Side-chain changes in a minibinder against ThsB

The target is the Thoeris protein ThsB TIR-like domain-containing protein from Dehalogenimonas sp. WBC-2.

Target sequence: MAKTKVFVSYDFDYDAPLKETVIGQSKLPDSPFSINDVSLKETVVDWQQKAREYIESCDVFLVLLGENTHKCSGVLREAKMARQLNKTRFQLRKQGHMPIPVDGAGEVIVWKWKNLKHLLKREGKFD

Starting binder sequence: MEVKKMTLKEMKELAKKVYESKDIIIIFELDAEPDDDDDDDGDGIFIDDTEEAYKKLMSLSEEDIKKYGSSFLLMLKDKEIYFAYFSKEQ

Here is the predicted structure of the unmutated complex.
Amino acid sequence: MAKTKVFVSYDFDYDAPLKETVIGQSKLPDSPFSINDVSLKETVVDWQQKAREYIESCDVFLVLLGENTHKCSGVLREAKMARQLNKTRFQLRKQGHMPIPVDGAGEVIVWKWKNLKHLLKREGKFD
Amino acid sequence: MEVKKMTLKEMKELAKKVYESKDIIIIFELDAEPDDDDDDDGDGIFIDDTEEAYKKLMSLSEEDIKKYGSSFLLMLKDKEIYFAYFSKEQ
């Protein structure tokens, strides 16, 4: 069974360190998941159209919650797409932080490596 | 991005260079390996201030490291991104 494919949605203007962290975690030897790096907006012409394709092909839509993510129009648009496509959706919060979640983007989970491994372990469980 | 397993000594050496260059250090997770204790959700250490992260890292001993199940640092140096870890699978 291939690794769980994750689409990561985050506040591009403020939360790039969060995105880099989850990319690093996806590359750990015991990672159950992979992230499509082309989801980075800077390298994609017509991102709105391409984002839907990437979200449709993923197993899990994952929001990384920063302080203002709930107001980030790009994240809100992507979460709406994921909801309309009936994708499994979760949100990660940093330890010790209680940010406002993105509406309709799934359950908020504490961002620990143990939790991510459990949440994203693949055995035919998504969809 | 460079994803590297490091000893504590190697992490401190890289972090010192990063700090001296006024670059970025984030401790993303220092977390005691698990009791699956009840519902305490978020008691690991996250430090996104570079000075605090540096001071915390430099304060750690090898004995401290043995008690952590997962330890991750994100460091930026000279436009290179390093994701460093020394977590141990039980």

All structures and changes in binding described here are computed predictions, not laboratory observations.

1. Binding to the target, given P34->V + F46->D + F83->Y, is predicted to drop sharply. In the starting design, which remains the baseline, binder F46 rests on target K94, and binder F83 covers target T21, G24, Q25 and L28. The variant cannot be placed reliably. A charge at 46 or a hydroxyl at 83 may disturb this packing, but the three changes cannot be separated.

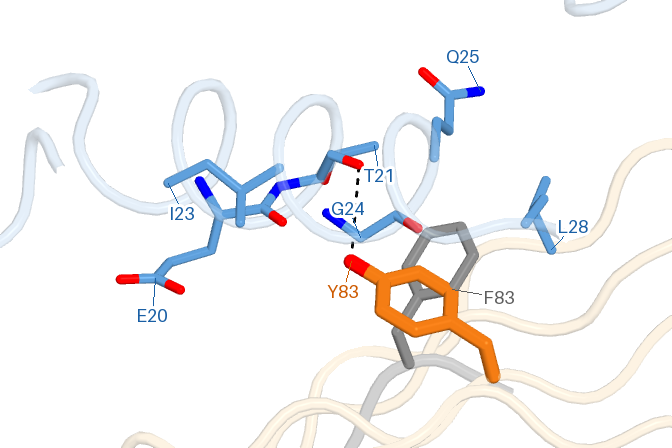
Binder F83->Y near target T21, G24, Q25 and L28, with the old side chain gray, the new one orange and target residues blue. In every panel, a dashed line is a polar contact in that particular model; a bond that most other predictions lack is treated as absent in the text.

2. With F72->L + F83->L, the modelled complex seems more loosely bound. Binder position 72 keeps target L28 but trades W113 for Q25, while binder position 83 retains only target G24. Leucine is still hydrophobic, yet probably covers this surface less fully than the rings do. The baseline stands.

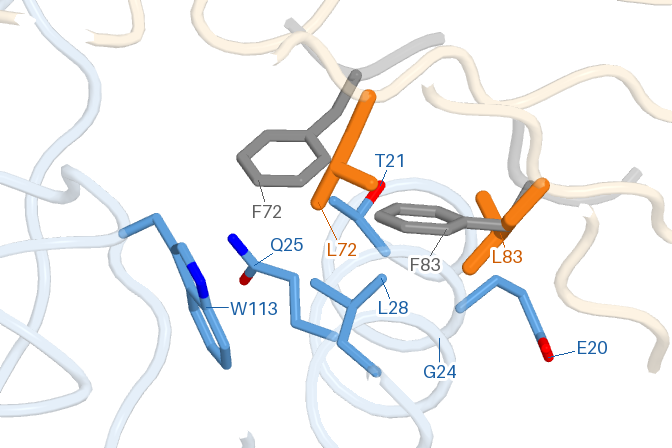
Binder F72->L + F83->L beside target T21, G24, Q25, L28 and W113.

3. Under F72->H, predicted binding is essentially unaffected. The binder's histidine keeps a flat ring against target L28 and W113 and adds a hydrogen bond to target Q25. That bond may only repay the cost of removing water from a more polar ring. The change is not adopted in this step.

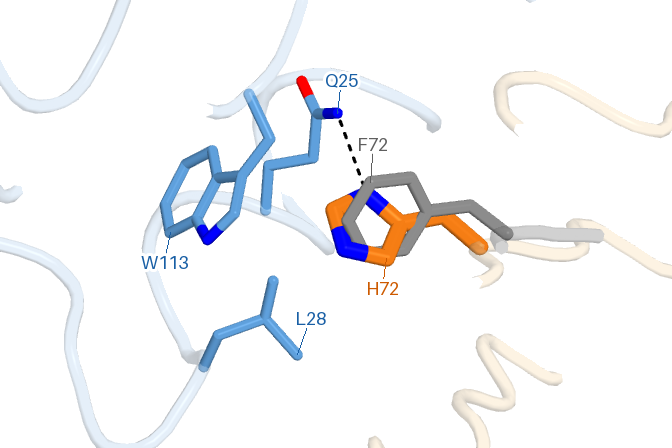
Binder F72->H with target Q25, L28 and W113.

4. Computed binding, given D35->N + L74->F, stays about level. Binder N35 only grazes target K114, and binder F74 loses the leucine's contacts with target P17 and E20. The contacts do not explain why this loss is tolerated. Neither change is kept.

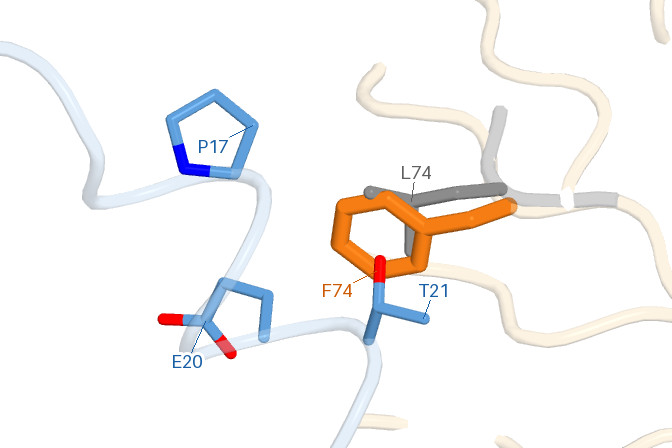
Binder L74->F near target P17, E20 and T21.

5. With F83->T + Y85->V, the complex is predicted to be more loosely bound. Both binder rings lie on one strand and meet target L28, with F83 also covering the adjoining target helix. Their short replacements make no lasting contact, and the binder shifts on the target, which suggests that the rings help to seat it. The baseline is unchanged.

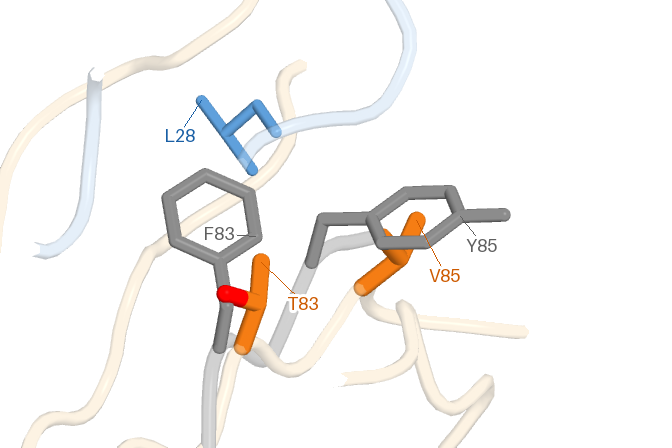
Binder F83->T + Y85->V near target L28, with the old binder laid onto the new pose.

6. Under A32->P + G69->D + F72->H, predicted binding is better. Binder H72 hydrogen-bonds to target Q25 and lies against target W113, which binder E29 now also presses on. Neither P32 nor D69 of the binder steadily touches the target. Since histidine alone is neutral in step 3, at least one companion seems to matter, perhaps proline by stiffening its loop. All three changes enter the baseline.

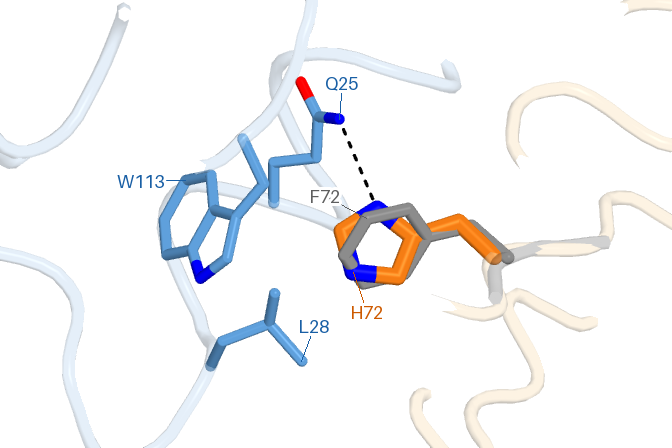
Binder F72->H among target Q25, L28 and W113.

7. Binding, given F83->L, is expected to drop. The binder's leucine still reaches target G24, Q25 and L28 but no longer T21, and binder M1 loses target I23. Glycine leaves an open patch on the target helix, which a broad ring plausibly covers better than a branched chain. F83 stays.

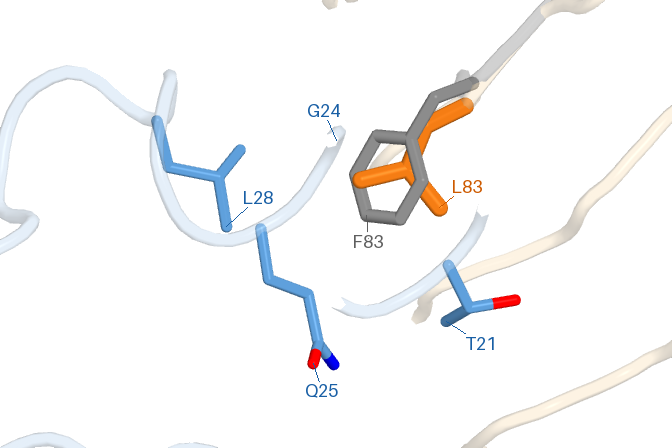
Binder F83->L facing target T21, G24, Q25 and L28.

8. With F83->N, the modelled complex seems far more loosely bound, and the change is discarded. No dependable arrangement of the two chains emerges. A small polar amide presumably cannot replace the binder's ring across target T21, G24, Q25 and L28, and here that one change is enough to unsettle the model.

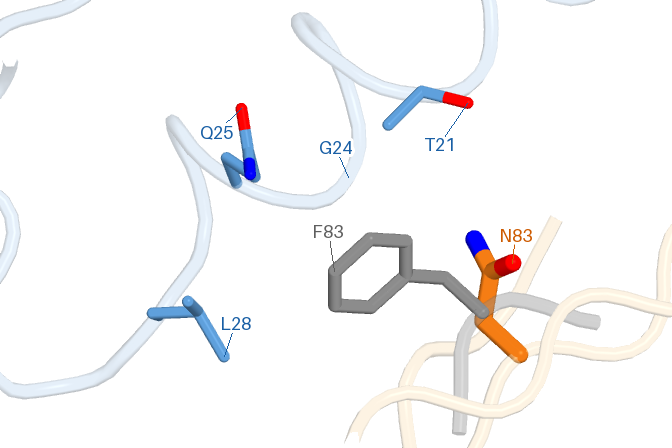
Binder F83->N near target T21, G24, Q25 and L28, with the variant laid onto the earlier design's pose.

9. Under D40->T + I81->A, computed binding is much the same. Binder residue 40 bonds to target K112 through its backbone, which threonine does too. Binder A81 only brushes target E20, where isoleucine makes fuller contact. Elsewhere, binder I25 and I27 gain target P17 while binder F28 leaves target T21 and W111, so gains may offset losses. The baseline stands.

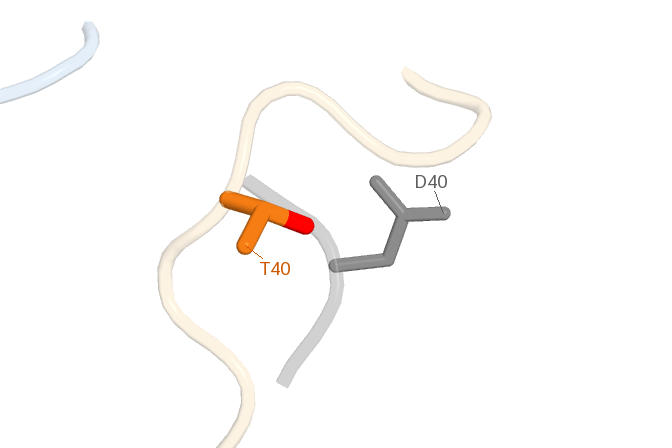
Binder D40->T, with no target residue near enough to be drawn.

10. Predicted binding, given F28->N + L74->M + F83->N, drops steeply. The changes replace three hydrophobic binder residues along the target helix, including F28, which spans target T21 and W111. The variant has no trustworthy placement and is set aside. Because F83->N alone does similar damage, little can be learned about the other two changes.

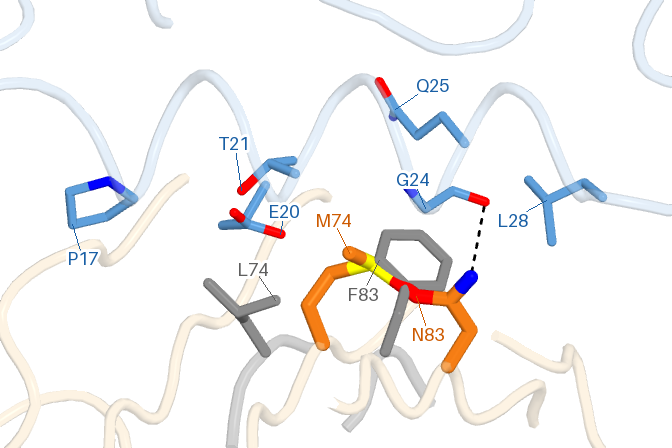
Binder L74->M + F83->N along target P17, E20, T21, G24, Q25 and L28.

11. With L74->I, the complex seems more loosely bound in the model. Binder L74 sits against target P17 and E20, whereas isoleucine merely skims target E20 and T21. The salt bridge from binder D31 to target K112 also disappears. The two side chains are isomers, so shape is the likely cause, although the tolerance of phenylalanine in step 4 argues against a strict fit. L74 is retained.

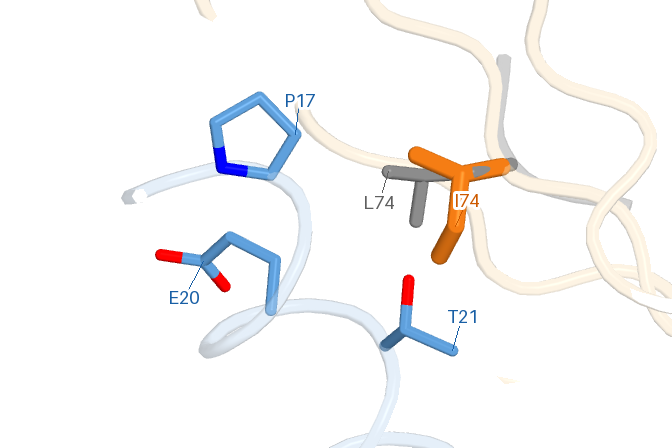
Binder L74->I beside target P17, E20 and T21.

12. Under E29->Q, binding is predicted to be better. The binder's glutamate lies against target K112 and W113 and bonds to the W113 backbone. Glutamine instead hydrogen-bonds to target Q25 and the W111 backbone, perhaps because an amide can donate as well as accept. Binder D31 exchanges its salt bridge for bonds to target Q95 and the W113 backbone, while binder F28 loses its packing. Q29 joins the baseline.

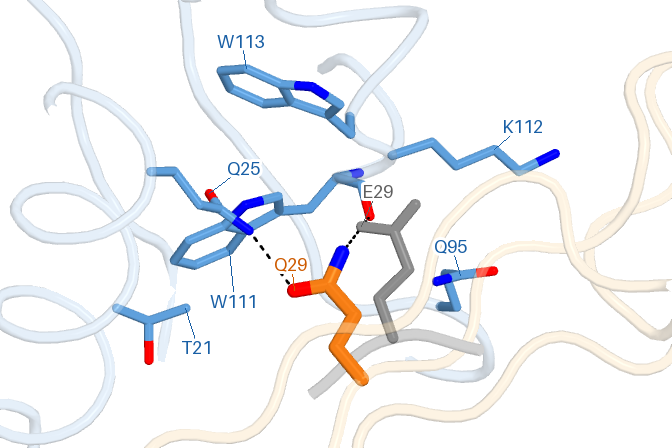
Binder E29->Q among target Q25, Q95, W111, K112 and W113.

13. Modelled binding, given M1->V + D40->G + F46->E, falls a long way. Binder V1 keeps target I23 and gains a backbone bond to K27, but gives up E20 and G24. Glycine removes the salt bridges that binder D40 makes in this baseline with target R93 and K112. Binder E46 stays on target K94 and bonds to the Q95 backbone, but loses the ring's contacts with target L18 and W111. Any of these losses could contribute, and none of the changes is kept.

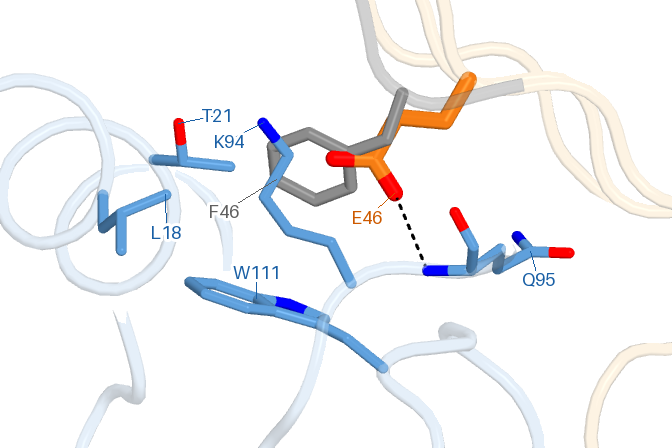
Binder F46->E near target L18, K94, Q95 and W111.

14. With M1->R + Y85->M, the predicted complex seems much more loosely bound. Binder R1 forms a salt bridge with target E20, but forfeits methionine's packing on the helix and brings a positive charge near target K27. Binder M85 scarcely reaches target L28, whereas tyrosine covers both L28 and P29. The new ion pair apparently cannot make up for these costs, and the baseline holds.

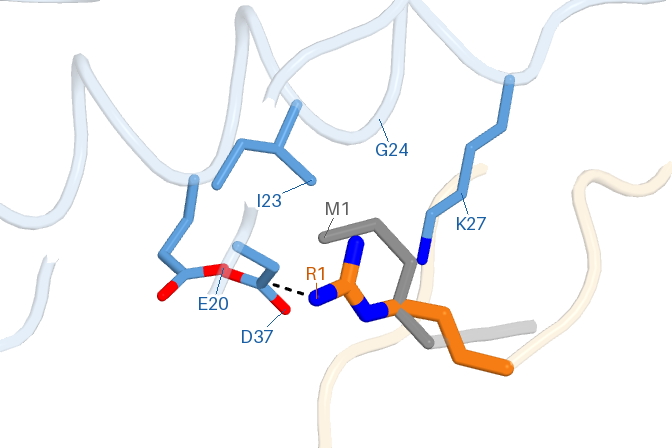
Binder M1->R beside target E20, I23, G24 and K27.

15. Under I24->P + I81->V, computed binding is better. Binder position 24 has no steady target contact before or after, and binder V81 preserves the packing on target E20. Binder I25 and I27 replace I26 against target P17, and binder V3 gains target G24. Proline may favor this seating of the neighboring strand, but similar P17 contacts arise in steps 9 and 14 without a net gain, so the cause is uncertain. Both changes are carried forward.

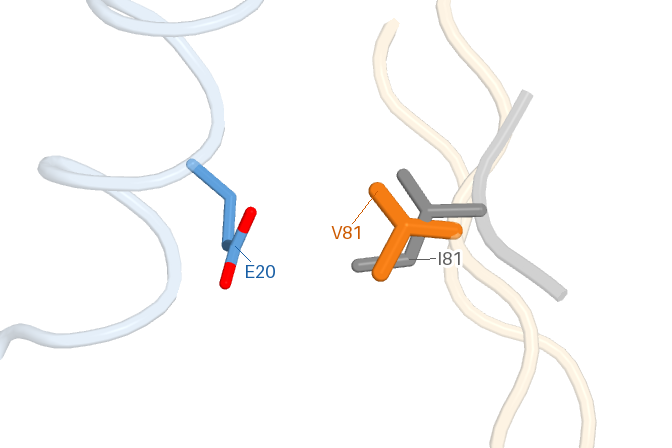
Binder I81->V next to target E20.

16. Predicted binding, given L14->F + P34->D, stays roughly level. Binder position 14, in a helix, makes no lasting target contact with either residue. Binder P34 rests on target K114, while aspartate hardly touches it and forms no salt bridge despite the opposite charge. Neither change is adopted.

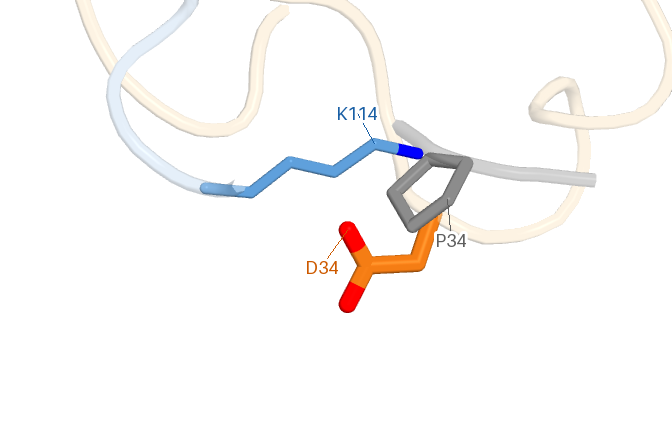
Binder P34->D next to target K114.

The best design is the baseline from step 15, carrying I24->P + E29->Q + A32->P + G69->D + F72->H + I81->V. It is predicted to bind far better than the starting design, with a confidently modelled interface.

Final binder sequence: MEVKKMTLKEMKELAKKVYESKDPIIIFQLDPEPDDDDDDDGDGIFIDDTEEAYKKLMSLSEEDIKKYDSSHLLMLKDKEVYFAYFSKEQ

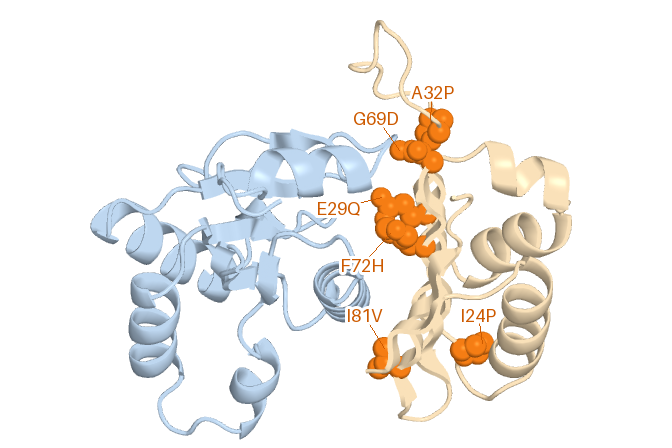
The final complex, with the target pale blue, the binder pale orange and side chains that differ from the start as orange spheres.

The predictions favor a binder that lays hydrophobic side chains along the target's helical stretch from P17 to K27 and the loop beyond it. The clearest preference is for phenylalanine at binder position 83, over target T21, G24, Q25 and L28. Leucine is preferred to isoleucine at binder position 74, and valine suffices at 81. Binder M1 on the helix, Y85 on target L28 and P29, and F46 on target L18, K94 and W111 also appear worth keeping, though that evidence comes from combined changes.

Beside this patch, the predictions favor hydrogen-bonding side chains. Binder Q29 helps as a single change, and H72 is favored only in company with P32 and D69, with both Q29 and H72 reaching target Q25. Binder D41, D43 and D48 pair with target R93, K112 and K94, respectively, although their contribution is untested. The changes to avoid are smaller or polar residues at binder position 83, and combinations that trade hydrophobic coverage for charge at positions 1 or 46.